A tryptophan on a β-strand is the most distinctive residue of this site, which also takes in a helix and a loop rich in arginine and lysine. The target is a WYL domain-containing protein from Planctomycetota, possibly just one domain of it, and the binder is a nanobody, numbered sequentially along its chain. Every structure and effect described here comes from computation rather than measurement.

Target sequence: MTTLTLDPVNSTTPAMVTSPRRRKAPTPQQMLRIAMLDSDQWAVELDYADSKGKRTRRTVSPIRFSTPDRFLGLCLCREQPRQFYLDRCSNIRIVRSDDIIMPVAMVQLDD

Starting binder: EVQLVESGGGLVQTGGSLRLSCTASGSIFRFILMGWYRQVPGTQYELVAGILSSGITEYEDSVKGRFTISRDNAKNTLYLQMNSLKPEDTGMYYCAGLDPETQENSWGQGTQVTVSS

Predicted complex (target, then binder):
Amino acid sequence: MTTLTLDPVNSTTPAMVTSPRRRKAPTPQQMLRIAMLDSDQWAVELDYADSKGKRTRRTVSPIRFSTPDRFLGLCLCREQPRQFYLDRCSNIRIVRSDDIIMPVAMVQLDD
Amino acid sequence: EVQLVESGGGLVQTGGSLRLSCTASGSIFRFILMGWYRQVPGTQYELVAGILSSGITEYEDSVKGRFTISRDNAKNTLYLQMNSLKPEDTGMYYCAGLDPETQENSWGQGTQVTVSS
């Protein structure tokens, strides 16, 4: 049985502020895990910097974590699985899978 | 903006039951996930139970088998059925939903659950 830990953003911090009204974004790890577990419903969009520093916006269906810092994901823009480094990901958004229309463009983000 | 309002808390004896409700001002289908969190006095808040939009659920180990998360899409309401309550279940219970437009949790104001010995 797969165990999903729906950890609140600051649950691991001792003496954390007790007011729940503060809005907190989930961590990148939490977002990816949600999309891994509920992949029929959700995928992610993210900015990714390749090894040359070139940045693109991609739509990815995450498959599993390979290490705490790296995950295997299906890049829907290229329709290929590949490894993604978390420290090269930014601006992660969870998107509804039903709203994705193939083919997905991989948008360049700056020169 | 979607607002969440909890109800159903109260004082109950050990072994008793309560059902918490969380009503949304908008569609709960929009949330990526919803959950119940609690703050036990002197500690950080913790996830008690969660439900993904597909219906996959997860429970904290200490409540598994006693608590059941569910939702009624027609009534736009999330539930937490709490059975076999123990004094250590005492705390403030919050409903939360991960909003896909903001990518942040929306939280209710909480409902107090107190379990007497």

In the starting model, the binder's Ile32, Ser53 and Pro100 gather around that tryptophan, target Trp42. CDR2 meets target Asp38 and the N-terminal residues, while CDR3 runs from target Arg93 and Ile94 to the basic loop around Arg23. Each variant is made from the running best and compared with it.

## Variant 1: Ser53Leu

Adding Ser53Leu to the binder should make binding weaker. This CDR2 serine hydrogen-bonds to target Asp38 and Trp42 and packs against the tryptophan. Leucine has no hydroxyl and finds no stable partner, and the binder shifts. The position seems to suit a small polar side chain.

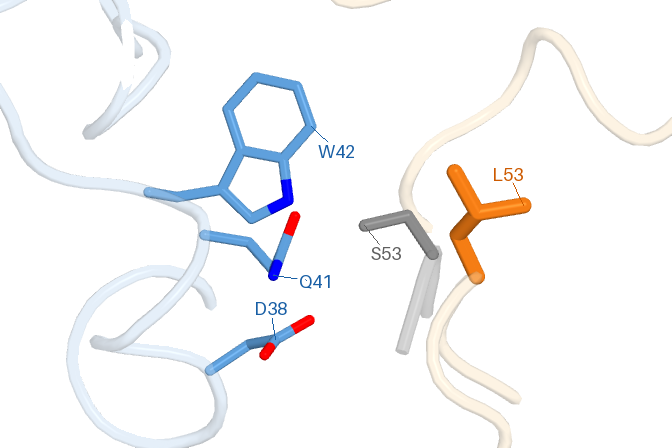
Ser53Leu beside target Asp38, Gln41 and Trp42, with the old side chain in gray, the new one in orange and target residues in blue. Here and below, any dashes link polar atoms that lie close in one sampled model; some don't hold up in repeat predictions, and the text doesn't count them.

## Variant 2: Leu52His

Variant Leu52His is predicted to be affinity-lowering. In CDR2, leucine rests on target Leu4 and Asp38, whereas histidine lies against Leu37 and Asp38. The binder moves and its Ser53 loses the hydrogen bond to target Asp38, a possible cost that new contacts elsewhere do not repay.

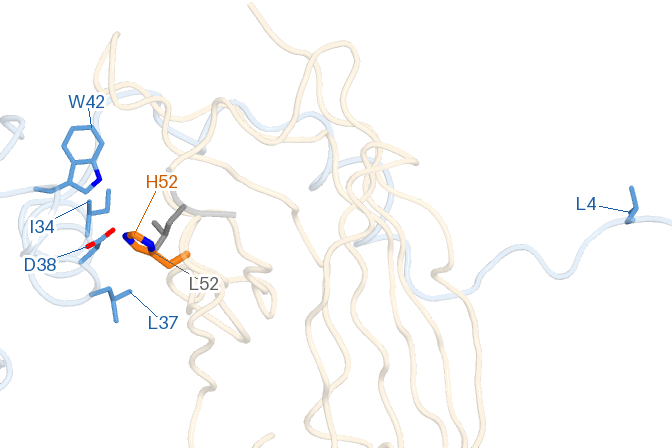
Leu52His near target Leu4, Leu37 and Asp38.

## Variant 3: Leu52Tyr

The modelled interaction of the Leu52Tyr variant roughly keeps the strength of the running best. Tyrosine gives up target Leu4, packs on Ile34 and Asp38, and hydrogen-bonds to Arg33. In the shifted pose, binder Glu58 gains a salt bridge to target Arg33, but contacts with target Leu6 are lost. Gains and losses appear to cancel, and the starting design stays in place.

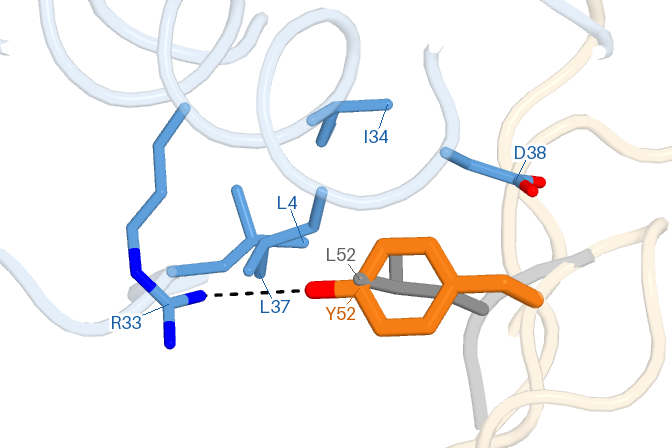
Leu52Tyr near target Arg33, Ile34 and Asp38.

## Variant 4: Leu98Gly

Per the model, Leu98Gly probably impairs recognition of the target severely. This CDR3 leucine packs on target Pro26, and with glycine no reliable complex emerges. Removing the side chain plausibly costs both a hydrophobic contact and some of the loop's rigidity.

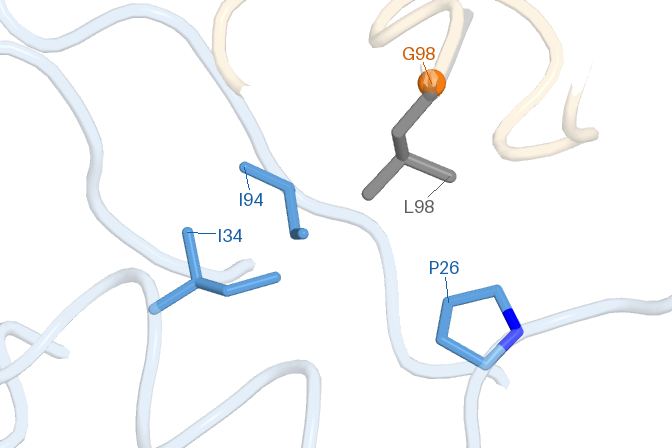
Leu98Gly, laid onto the earlier design's pose, near target Pro26, Ile34 and Ile94.

## Variant 5: Glu104Pro

Adding Glu104Pro should make binding much weaker. The CDR3 glutamate lies against target Arg23 and Lys24, and the proline variant cannot be placed with confidence. Proline removes a charge suited to this basic loop. It may also distort the backbone beside binder Asn105, which hydrogen-bonds to the main chain of target Lys24.

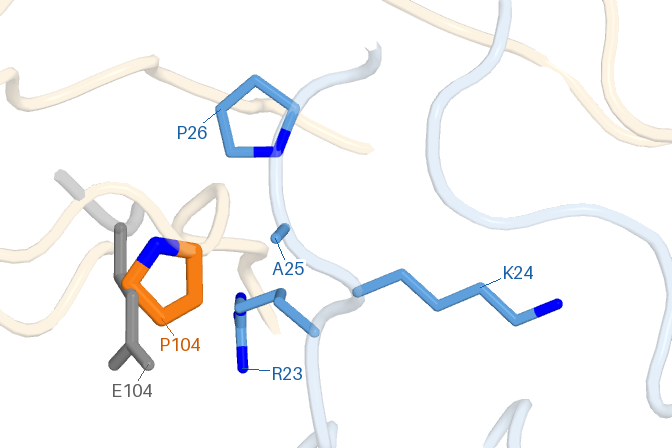
Glu104Pro beside target Arg23, Lys24, Ala25 and Pro26.

## Variant 6: Leu33Gln

Variant Leu33Gln is predicted to be affinity-enhancing. The CDR1 leucine packs on target Leu6 and Ile34, while glutamine only grazes Ile34, so local packing does not explain the gain. The binder's shift may: it gives up contacts with the target's N-terminal residues and engages the helix, with binder Ile32 on target Ile34 and binder Glu58 on target Arg33 and Leu37. This variant becomes the running best.

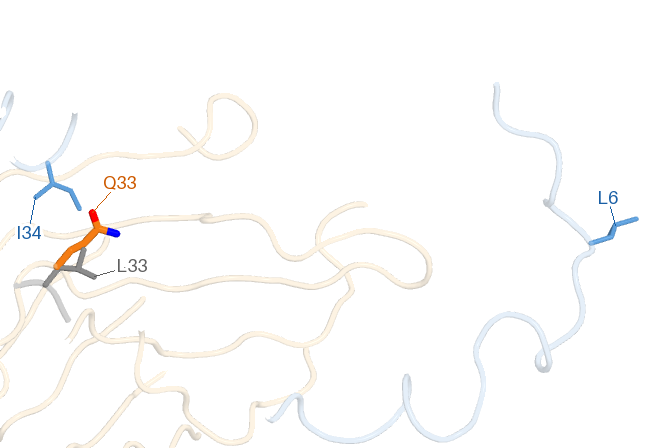
Leu33Gln near target Leu6 and Ile34.

## Variant 7: Ser53Arg and Glu58Arg

The interaction made by the Ser53Arg, Glu58Arg variant is expected to lose much of its strength against the running best. Beforehand, Ser53 hydrogen-bonds to target Asp38 and Trp42, and Glu58, also in CDR2, forms a salt bridge with target Arg33. Afterwards the model finds no convincing arrangement. Crowding at 53 and charge repulsion at 58 are both plausible, but their effects cannot be separated.

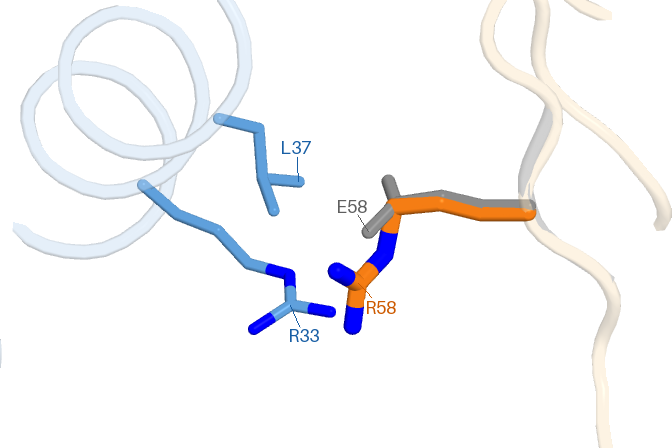
Glu58Arg, laid onto the earlier design's pose, near target Arg33 and Leu37.

## Variant 8: Glu58Asp

Per the model, Glu58Asp probably enhances recognition of the target. Both acids pair with target Arg33 and pack on Leu37, but aspartate is one methylene shorter, which may let CDR2 settle differently. Binder Ile56 now packs on target Leu37 and Asp38, and binder Ser53 trades its hydrogen bonds to target Asp38 and Trp42 for one to Gln41. Asp58 joins Gln33 in the running best.

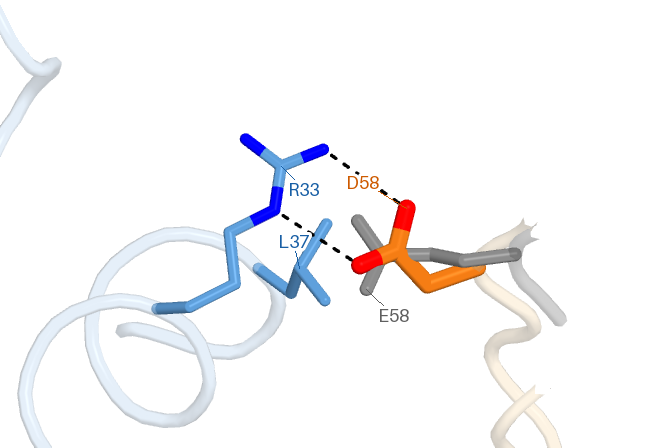
Glu58Asp beside target Arg33 and Leu37.

## Variant 9: Leu52Tyr

Adding Leu52Tyr to the present running best should weaken binding. Leucine now sits on target Ile34. Tyrosine adds Leu37, but the binder moves, losing the contacts of its Ser53 with target Gln41 and its Ile56 with target Asp38. A mutation that is neutral in the starting design is unfavorable here, perhaps because the rearranged CDR2 has less room for a ring.

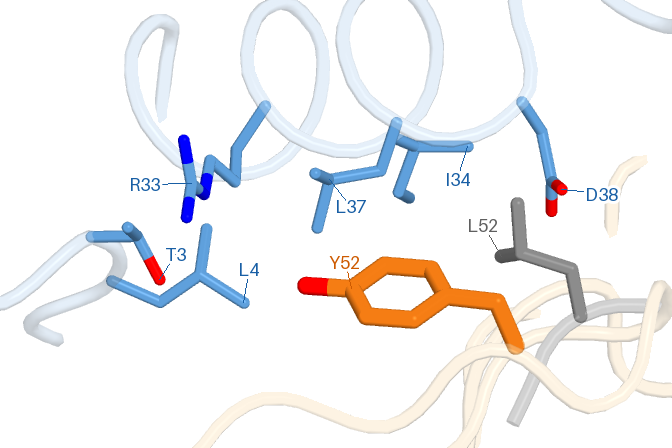
Leu52Tyr near target Ile34, Leu37 and Asp38.

## Variant 10: Asp58Phe

Variant Asp58Phe is computed to be affinity-lowering. Phenylalanine still packs against target Arg33 and Leu37, but it cannot form aspartate's salt bridge, and binder Ser53 loses target Gln41 as the pose changes. Charge appears to matter more than bulk at position 58.

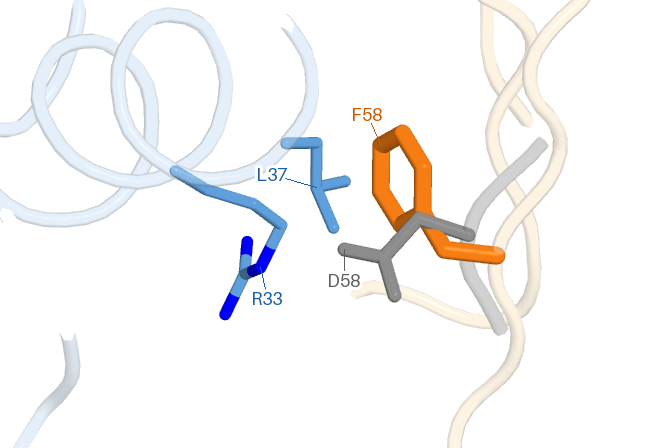
Asp58Phe beside target Arg33 and Leu37.

## Variant 11: Leu52Phe and Glu104Asn

The modelled interaction of the Leu52Phe, Glu104Asn variant falls far below the strength of the running best. Phe52 reaches beyond target Ile34 to Leu37, Asp38 and Trp42, while position 104 loses its charge and moves from target Lys24 to Ala25. The binder shifts, its Ile32 and Gln33 leave target Ile34, and its Ser53 leaves target Gln41. Either mutation could be responsible, and broader contact at one position evidently need not improve the whole.

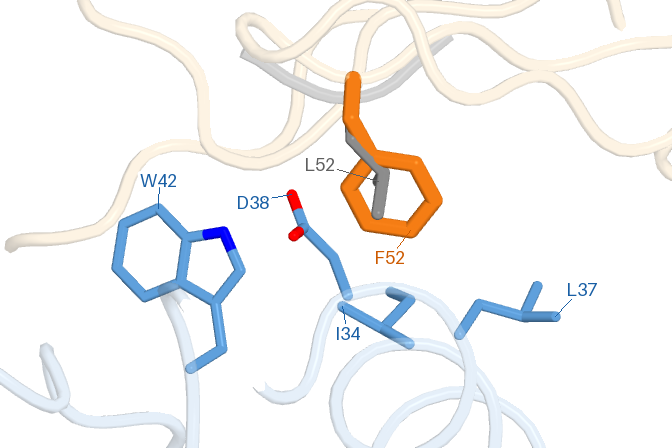
Leu52Phe near target Ile34, Leu37, Asp38 and Trp42.

## Variant 12: Ile56Tyr and Leu98Thr

Per the model, Ile56Tyr with Leu98Thr probably impairs recognition severely. Ile56 in CDR2 covers target Leu37 and Asp38, and Leu98 covers target Pro26, but the double mutant has no dependable placement. The result fits the earlier hint that position 98 needs hydrophobic bulk, although the tyrosine could also be at fault.

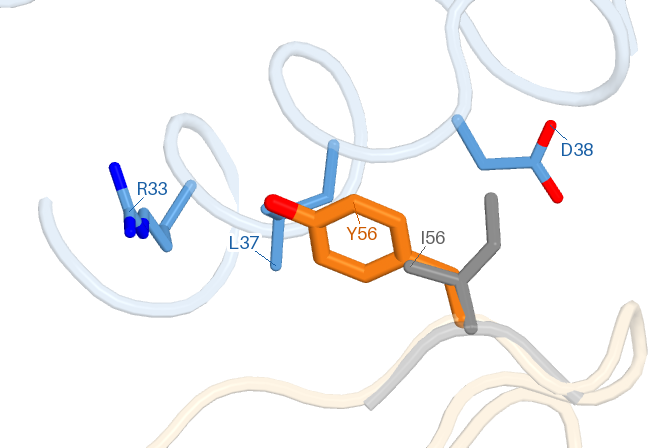
Ile56Tyr, laid onto the earlier design's pose, near target Arg33, Leu37 and Asp38.

## Variant 13: Pro100Glu and Thr102Asp

Adding Pro100Glu and Thr102Asp should make binding tighter. In the running best, these CDR3 positions do little: Pro100 has no lasting contact and Thr102 just brushes target Arg93. Glu100 packs on target Trp42 and forms a salt bridge with Arg96. Asp102 pairs with target Arg23, which also gains a hydrogen bond from binder Ser106. Matching acids to arginines is a likely explanation, though this variant cannot divide the credit. Both mutations are carried forward.

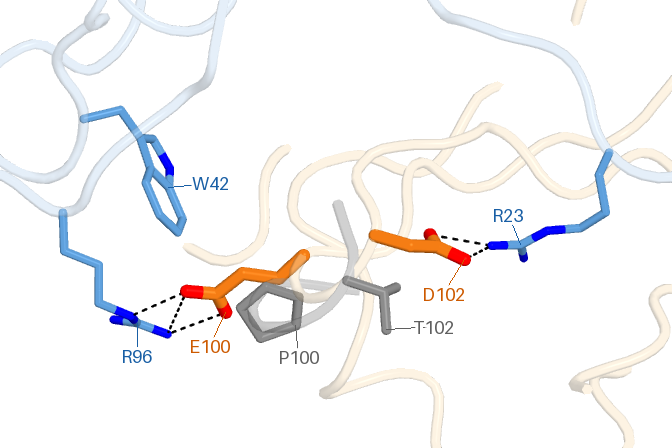
Pro100Glu and Thr102Asp with target Arg23, Trp42 and Arg96.

## Variant 14: Ser54Gln

Variant Ser54Gln is predicted to be roughly affinity-preserving. The CDR2 serine hydrogen-bonds to target Asp38, while the longer glutamine bonds to and packs on target Gln41. One polar contact seems to substitute for another, and Ser54 is retained.

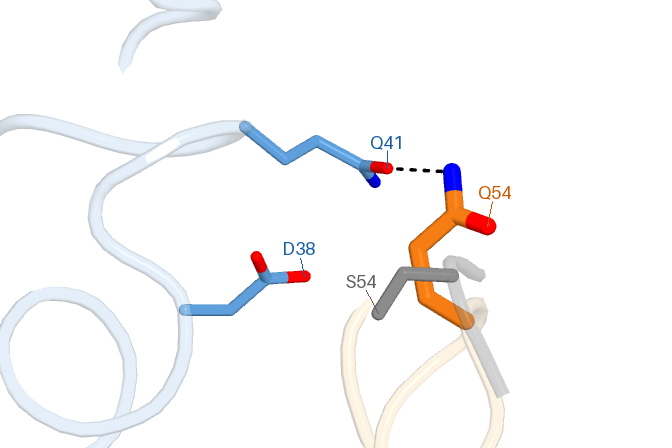
Ser54Gln beside target Asp38 and Gln41.

## Variant 15: Asp102Tyr

The Asp102Tyr variant is expected to keep about the strength of the running best. Aspartate's salt bridge to target Arg23 disappears, as does the hydrogen bond from binder Ser106, and tyrosine makes no persistent contact. Binder Glu1 pairs with target Arg23 instead and may compensate. Asp102 stays but looks replaceable, which suggests without proving that Glu100 is the more important of the two CDR3 mutations.

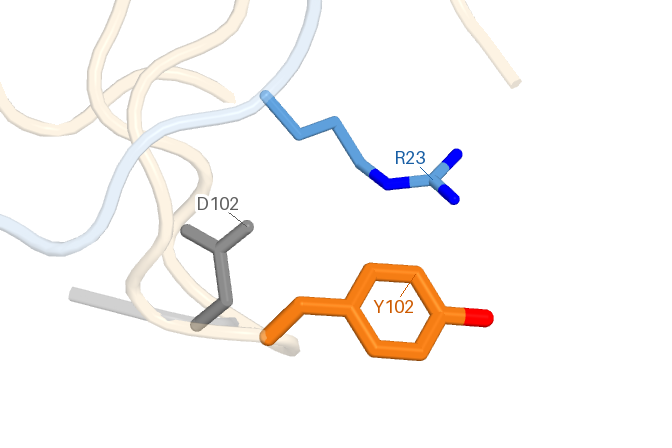
Asp102Tyr near target Arg23.

## Variant 16: Gln33Val

Per the model, Gln33Val probably impairs recognition of the target. By this stage, binder Gln33 both packs on target Ile34 and hydrogen-bonds to Gln30. Valine keeps only the packing, and a new contact between binder Leu52 and target Leu37 does not make up the difference. Glutamine has now outperformed two hydrophobic residues here, so its polar tip may be useful.

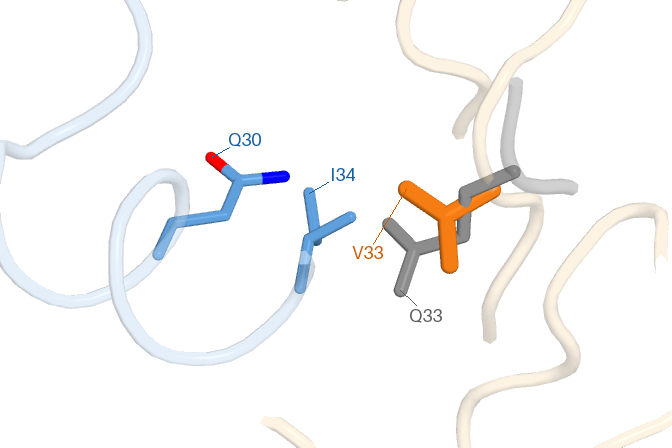
Gln33Val beside target Gln30 and Ile34.

## What the target wants from a binder

The best design overall is variant 13, carrying Leu33Gln, Glu58Asp, Pro100Glu and Thr102Asp. It is predicted to bind far better than the start, and its interface is modelled with confidence.

Final binder: EVQLVESGGGLVQTGGSLRLSCTASGSIFRFIQMGWYRQVPGTQYELVAGILSSGITDYEDSVKGRFTISRDNAKNTLYLQMNSLKPEDTGMYYCAGLDEEDQENSWGQGTQVTVSS

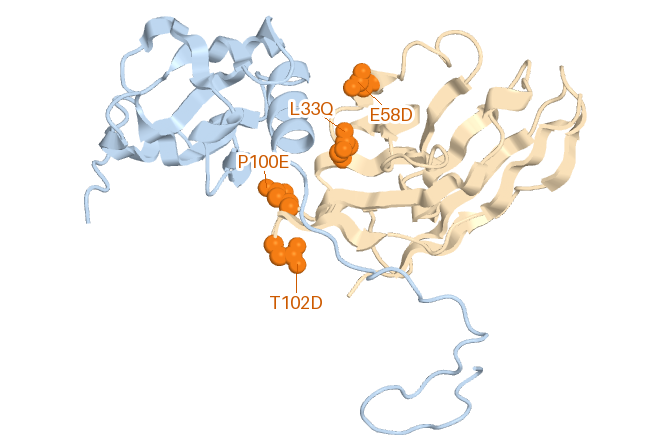
The whole final complex, with the target in pale blue, the binder in pale orange and the side chains that differ from the start as orange spheres.

The predictions favor acids facing the target's arginines: a short one at binder position 58 for Arg33, and probably glutamate at 100, lying across Trp42 to reach Arg96. Target Arg23 seems able to take its acidic partner from either binder position 102 or position 1.

They also favor aliphatic packing, with binder Ile32 and Leu52 on target Ile34, binder Ile56 on target Leu37, and binder Leu98 on target Pro26. Around these sit polar contacts: glutamine at 33 for target Gln30, serine at 53 for target Gln41, and serine or glutamine at 54. Binder Gln103, Asn105 and Trp107 hydrogen-bond to the target's backbone in the final model, though none is tested by mutation.

The changes to avoid, according to the predictions, are rings at 52 once CDR2 has settled on the helix, a bulky hydrophobe at 53, leucine or valine at 33, loss of the acid at 58, glycine at 98 and proline at 104. Many of these mutations move the whole binder, so a new contact has to be weighed against what is lost elsewhere.